# Shaping a nanobody interface against the toxin HigB-1

Target, the bacterial toxin HigB-1: MIHSFKDARLENLFRQGKHQAGLPTEITESIISRLAVIHSATTVKDLTSNSLRYEKLPMTRNKYSSVRVNSKYRLFFTWNDGAHDVHLSAHNYKSLLN

Starting nanobody (VHH): QVQLVESGGGLVQAGGSLRLSCAASGFTISNSNINWFRRAPGKEREFVAAIYVSLGFTFYTDSVQGRFTISRDHAKNTVSLQMNSLRPEDTAVYYCAAFGVTGSDDYYYWGQGTRVTVSA

Folding the sequences together gives this model.
């Protein structure tokens, strides 16, 4: 289950199913499909058995996880009985190193 | 050859029901995410519902929650969308789409669409 979004555009896309200004138009369908899988997952294992390319991110001391949207974009989140702080990034882990 | 074919569209009065079907060939749906999208005249295509087929997990947008039910049939290699309590606003061409087919996680395969018209 997704408990929170860091990006309001993703929350609106998730609830409405409609493109949001500022998100890359060409991947809107891919984004919401991944959000639907993340929301449906009850454990992290549910994310590892499919084509999402789930990763825990060692460079964040495993604080963050990601799933792949395409070669450029990933959805990032923390996991605590569901996904928190869900956001989209164009493959730049530096913003997650705190 | 990967192919998705929608069927079951038609004309129905508001308050009525339709059942759409998405038949897959060239791959087994069991490891796929199958999604339903729709495009109303003059509007952008929008997401409607999804199923993660292996686990049976379903997801719906707010506008269809409680009215639409997505289901799977592994034996027939199909996914269905039961649409109840239809409204004129549900009028659209409905498409099924799949990702995760044969390790191709960046690419969607799309059906041709089936038209649903809901008259007042």
């Amino acid at each position: 289950m997704i408990h929170s979004f860091k990006d309001a555009r993703l929350e609106n896309l998730f609830r409405q199913g409609k493109h949001q200004a500022g998100l890359p138009t060409e991947i809107t369908e891919s984004i919401i499909s991944r959000l639907a899988v993340i929301h449906s997952a009850t454990t992290v294992k549910d994310l590892t058995s499919n084509s999402l390319r789930y990763e825990k991110l060692p460079m964040t001391r495993n604080k963050y996880s990601s799933v792949r949207v395409n070669s450029k974009y990933r959805l990032f989140f923390t996991w605590n009985d569901g996904a928190h702080d869900v956001h989209l990034s164009a493959h730049n882990y530096k913003s997650l190193l705190n | 050859q990967v192919q998705l074919v929608e069927s079951g569209g038609g004309l129905v009065q508001a308050g009525g029901s339709l059942r759409l079907s998405c038949a897959a060939s060239g791959f087994t749906i069991s490891n796929s995410n199958i999604n339903w999208f729709r495009r109303a005249p003059g509007k952008e295509r929008e997401f409607v519902a999804a199923i993660y087929v292996s686990l049976g997990f379903t997801f719906y947008t707010d506008s269809v929650q409680g009215r639409f039910t997505i289901s799977r049939d592994h034996a027939k290699n199909t996914v269905s969308l039961q649409m109840n309590s239809l409204r004129p606003e549900d009028t659209a061409v409905y498409y099924c789409a799949a990702f995760g087919v044969t390790g191709s996680d960046d690419y969607y395969y799309w059906g041709q669409g089936t038209r649903v018209t809901v008259s007042a």

The site ran along a helical stretch of the target from E26 to S40, with F14 to H19 on one flank. It also took in T42, D46, the S49 to R53 loop and the strand around R68, so it mixed nonpolar surface with charges of both signs.

All structures and outcomes here were computed, and none was confirmed by experiment. Numbering is sequential along each chain and follows no antibody scheme. The starting nanobody could not be placed reliably on the target.

## CDR2 and the base of CDR3

In round 1, adding L55R to the binder's CDR2 was predicted to make binding much tighter. Where the leucine version had no dependable pose, R55 formed a salt bridge with target D46. A long, positive side chain reaching that carboxylate probably helped fix the binder's orientation. This variant became the running best.

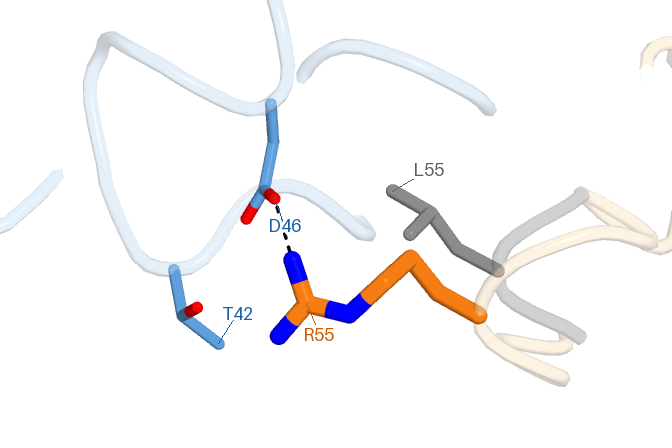
L55R beside target T42 and D46, with the old side chain in gray, the new one in orange and target residues in blue. Only one of the repeated predictions is pictured each time, with dashes for its possible hydrogen bonds; the text counts only contacts that most of the models share.

Round 2 tried F99L in CDR3; predicted binding dropped, and F99 stayed. The phenylalanine had rested against target S33 and R34, while leucine kept only R34, and binder N35 lost its hydrogen bond to target S33. In this background, the smaller side chain seemed to cover the helix less well.

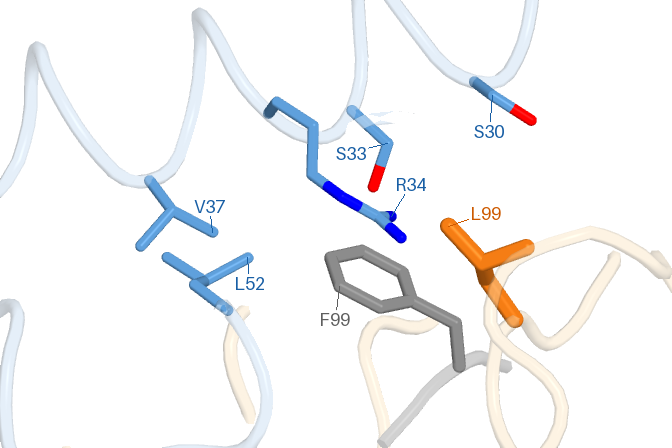
F99L with target S30, S33, R34, V37 and L52.

After F59L + F99W in round 3, the modelled affinity was lower, and neither substitution was kept. In CDR2, L59 retained the phenylalanine's contacts with target F14 and A36 but lost H39. W99 added a hydrogen bond to target S33 and extended its packing to target V37 and L52. Binder Y52 and F57 also shifted their contacts. Broader contact at 99 did not ensure a better design, although the loss could not be assigned to either change.

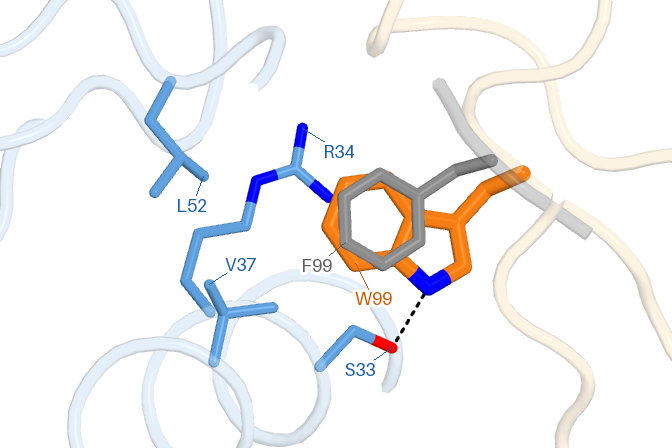
F99W with target S33, R34, V37 and L52.

With R55S in round 4, the binder's predicted hold loosened sharply. Serine is short and uncharged, so it could not replace the salt bridge to target D46, and the complex no longer had a reliable arrangement. The running best kept R55.

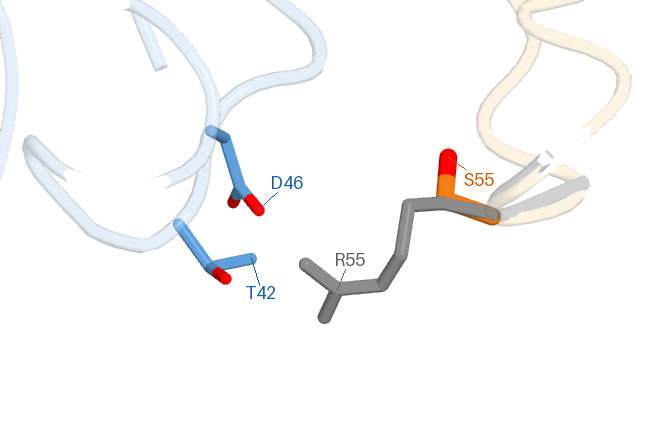
R55S laid onto the earlier design's pose, near target T42 and D46.

## Polar and charged edges of the site

In round 5, adding Y108K to CDR3 was expected to leave binding about the same. Tyrosine had lain against target S30 and hydrogen-bonded to S33, whereas lysine bonded to the backbone of target E26. Binder N33 gained hydrogen bonds to target S33, but binder D105 lost its links to target R34 and R53. The gains and losses may have cancelled, and the substitution was not carried forward.

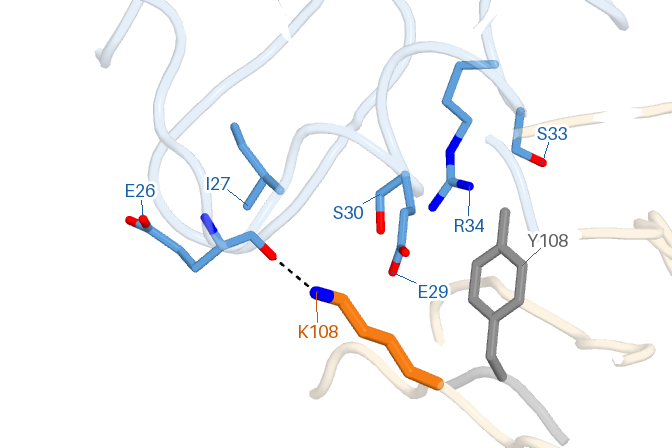
Y108K with target E26, E29, S30 and S33.

Round 6 tried R55H; computed binding fell steeply, so arginine stayed. As with serine, the D46 salt bridge gave way to an uncertain pose. Histidine is shorter than arginine and mostly neutral at physiological pH. Taken with leucine and serine, it suggested that this position needed reach and positive charge.

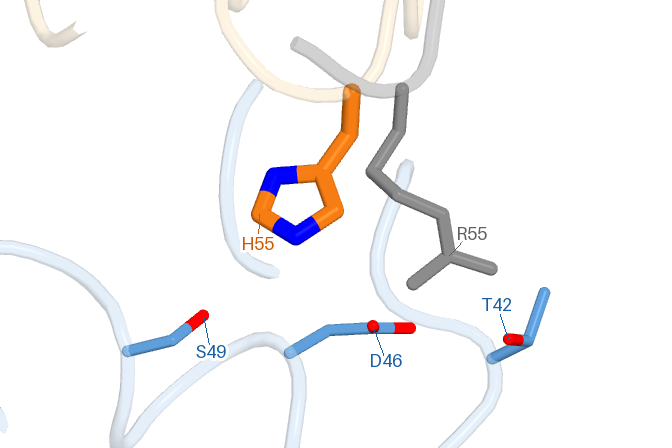
R55H with target T42, D46 and S49.

After Y52L + G103D + S104D in round 7, the predicted affinity was higher, and all three joined the running best. In CDR2, Y52 had hydrogen-bonded to target S49 and N50, while its replacement made no consistent contact. In CDR3, G103 had grazed target S51, D103 only grazed target R53, and position 104 had no lasting contact either way. These contacts did not explain the gain. Extra negative charge near the target's arginines may have helped, but no substitution was tested alone.

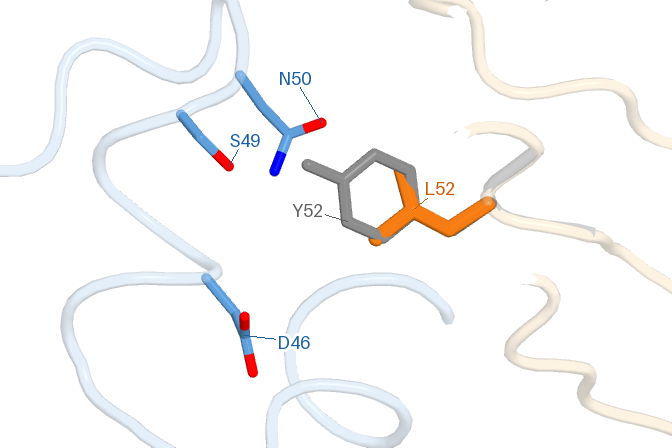
Y52L with target D46, S49 and N50.

## CDR1 and CDR3 along the helix and strand

With N33L + F57I + F99L in round 8, the modelled hold became far looser, and the set was dropped. Beforehand, N33 in CDR1 had brushed target V37, F57 in CDR2 had covered target S40 and T42, and F99 had sat against target S33, R34 and L52. The variant could not be positioned with confidence. Losing two aromatic rings and an amide together may have disturbed the fit, with no way to single out a cause.

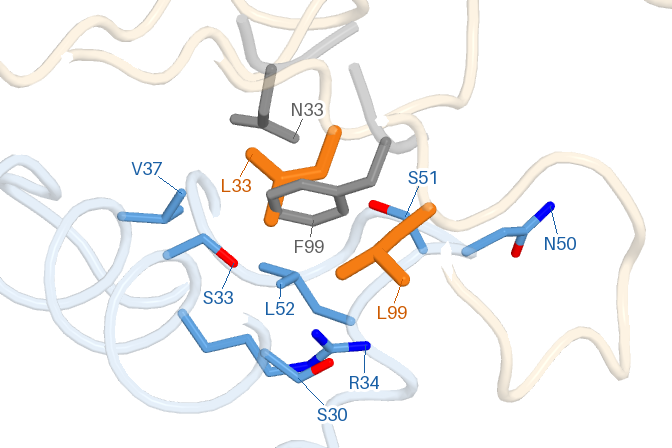
F99L and N33L with target S33, R34, V37, N50 and L52.

In round 9, adding F99R + D105W + D106F to CDR3 was predicted to make binding much weaker. Both aspartates had formed salt bridges with target R68, and the D105 backbone had hydrogen-bonded to target R34. No trustworthy pose remained. The set removed two negative charges and added a positive one opposite an arginine-rich surface, a plausible electrostatic mismatch, though bulk could also have mattered. None of it was kept.

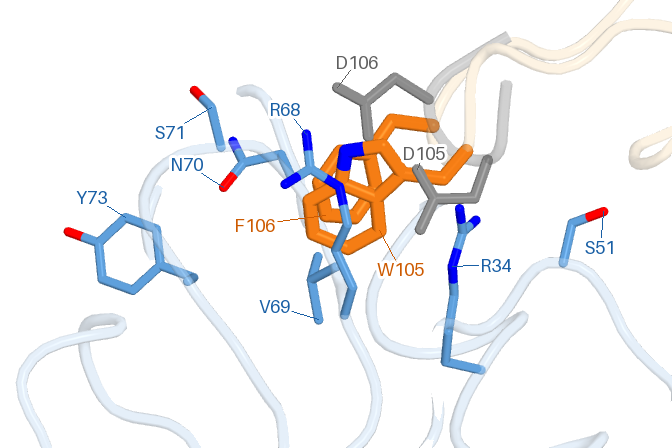
D105W and D106F laid onto the earlier design's pose, near target R34, S51, R68 and N70.

Round 10 tried N33T + Y108K; binding dropped a long way in the prediction, leaving the running best unchanged. T33 pressed more closely on target V37 than asparagine had, and K108 again traded the hydrogen bond with target S33 for one with the E26 backbone. Further off, binder framework residues T61 and D62 lost their contacts with target Q16 and R15, including a salt bridge, and binder D105 left target S51. The pair may have shifted the binder at the expense of that flank.

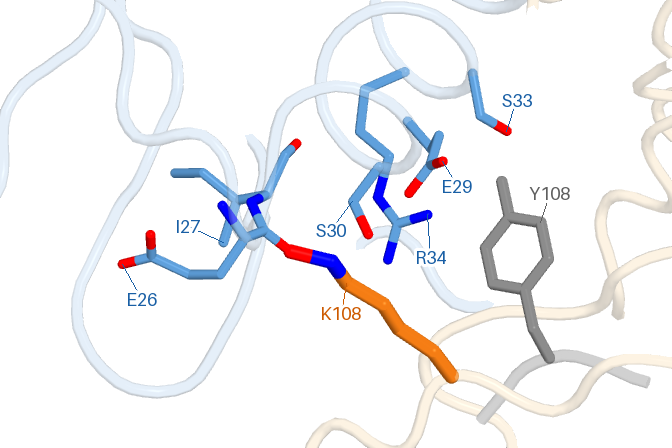
Y108K beside target E26, E29, S30 and S33.

After D105E + D106M in round 11, the computed affinity was far lower, and both aspartates stayed. E105 kept the charge but none of the stable contacts with target R34, S51 and R68. M106 lay against target R68 without the former salt bridge or the N70 contact. As in round 9, losing the charge pairing with R68 was a likely cause, though the two positions were not separated.

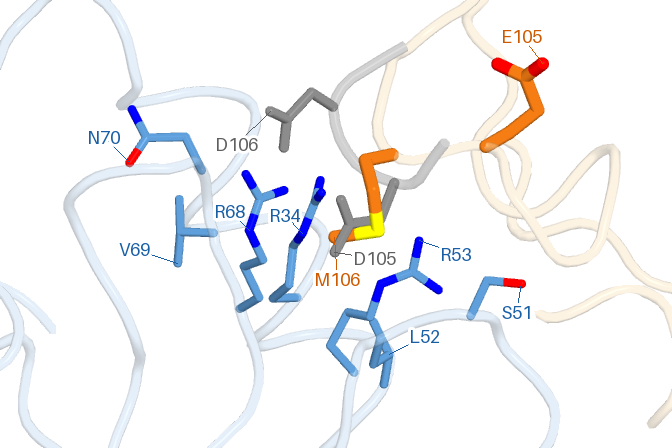
D105E and D106M with target R34, S51, R68 and N70.

With N33T alone in round 12, the predicted hold loosened, and N33 was retained. Both residues only skimmed target V37, and the one loss was binder D105's contact with target S51, so the contacts explained little. Threonine carried a cost by itself, but a smaller one than the pair in round 10.

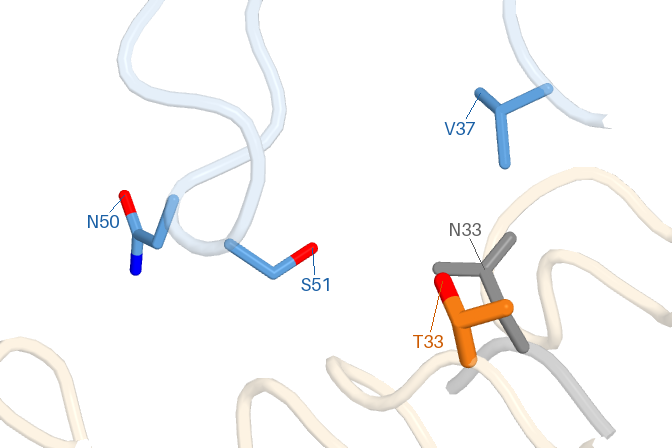
N33T with target V37, N50 and S51.

## CDR3 around target S33, R34 and S51

In round 13, adding F99L to the running best, which now carried the round 7 substitutions, was expected to make binding weaker. Phenylalanine had packed against target S33, R34 and L52, while leucine scarcely reached the first two. Binder N33 and Y108 picked up contacts on the helix, but the binder's D62 salt bridge to target R15 and D105 backbone bond to target R34 disappeared. Leucine again seemed too small for this arrangement and was set aside.

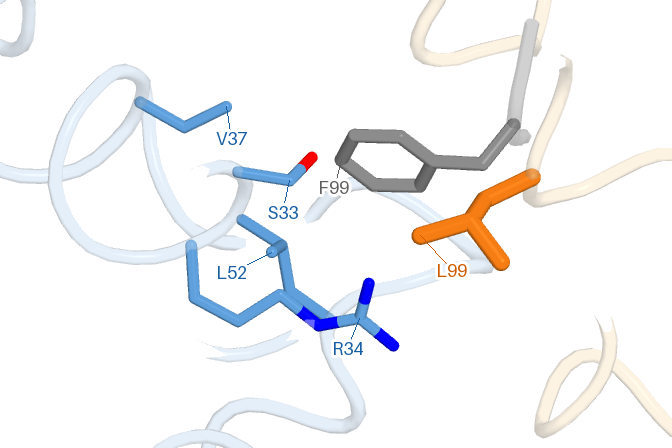
F99L with target S33, R34, V37 and L52.

Round 14 tried F99N; modelled binding dropped heavily, and F99 remained. Asparagine hydrogen-bonded to target R34 but gave up the ring's packing, and binder D105 lost its contacts with target R34 and S51. New contacts from binder N33, L52 and F57 did not make up for this. Nonpolar surface at 99 appeared to be worth more than a small polar group's hydrogen bond.

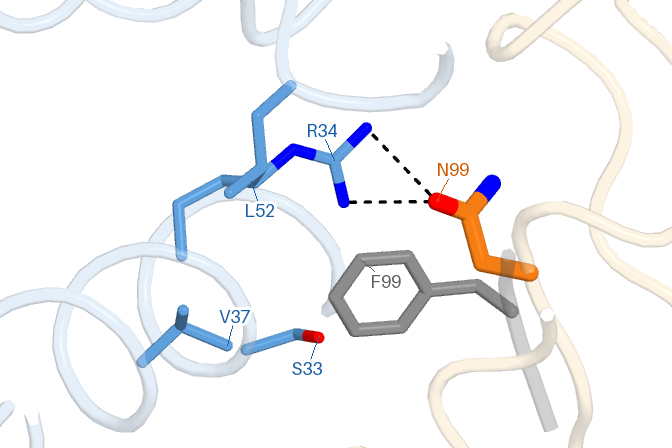
F99N with target S33, R34, V37 and L52.

After V101S + Y108K in round 15, the predicted affinity was higher, and both entered the running best. V101 in CDR3 had made no persistent contact. S101 hydrogen-bonded to target R34, paired backbone to backbone with target S51 and rested against target R68. K108 made its familiar switch from target S33 to the E26 backbone. Meanwhile, binder F99 moved from target R34 toward E29, and binder D105 let go of target R34 and S51. The serine's new contacts offered a tempting explanation, but V101S was never tried alone, so the gain belonged to the pair.

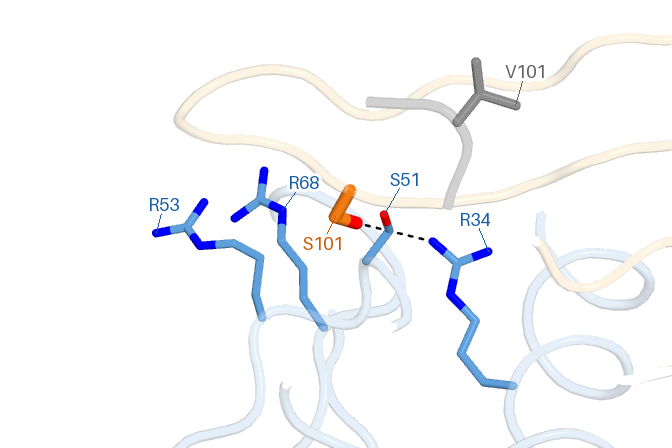
V101S with the old binder laid onto the new pose, near target R34, S51, R53 and R68.

With F99L in round 16, the binder's predicted hold tightened, and the substitution was kept. Leucine met target E29 and S33 just as phenylalanine had. Nearby, the binder's G100 backbone gained a hydrogen bond to target R34, and binder Y107 gained a hydrogen bond and packing with target S51. Once position 99 no longer covered R34, a smaller nonpolar side chain may have let the loop settle closer. That would explain why the substitution that hurt in rounds 2 and 13 helped here.

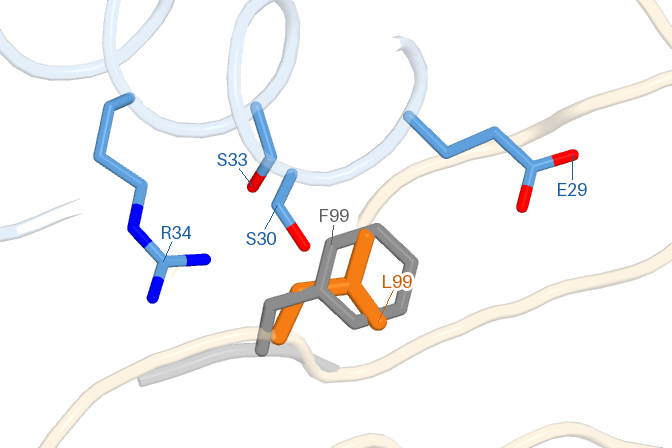
F99L with target E29, S30, S33 and R34.

## The whole interface

The best design overall carried Y52L + L55R + F99L + V101S + G103D + S104D + Y108K. It had a confidently modelled interface and was predicted to bind far better than the start.

Final nanobody: QVQLVESGGGLVQAGGSLRLSCAASGFTISNSNINWFRRAPGKEREFVAAILVSRGFTFYTDSVQGRFTISRDHAKNTVSLQMNSLRPEDTAVYYCAALGSTDDDDYKYWGQGTRVTVSA

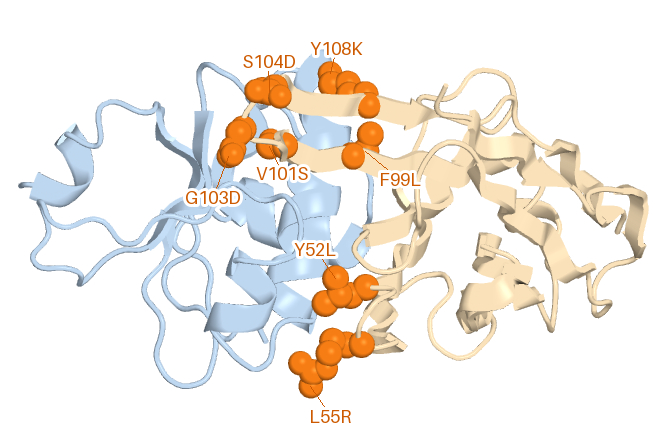
The final complex, with the target in pale blue, the binder in pale orange and the side chains that differ from the start as orange spheres.

The predictions favored a binder that matched the target's charges locally. The clearest case was arginine at binder position 55, opposite target D46. On the basic patch, the favored design had an acidic CDR3, with D103 pairing with target R53 and D106 with target R68. A small polar S101, introduced together with K108, tied that loop to target R34 and S51.

Along the helix, the predictions favored asparagine over threonine at binder position 33 and a nonpolar side chain at 99: phenylalanine before V101S + Y108K, leucine afterwards. Binder F57 and F59 supplied aromatic packing, though neither was varied alone. The framework also took part, with binder R45 and D62 forming salt bridges to target E29 and R15, and binder F37 and F47 covering target I32.

The changes to avoid, by these predictions, were shorter neutral residues at 55, a small polar residue at 99, and replacing D105 and D106 together. The preferred size at 99 depended on the surrounding loop, so it was worth retesting whenever its neighbours changed.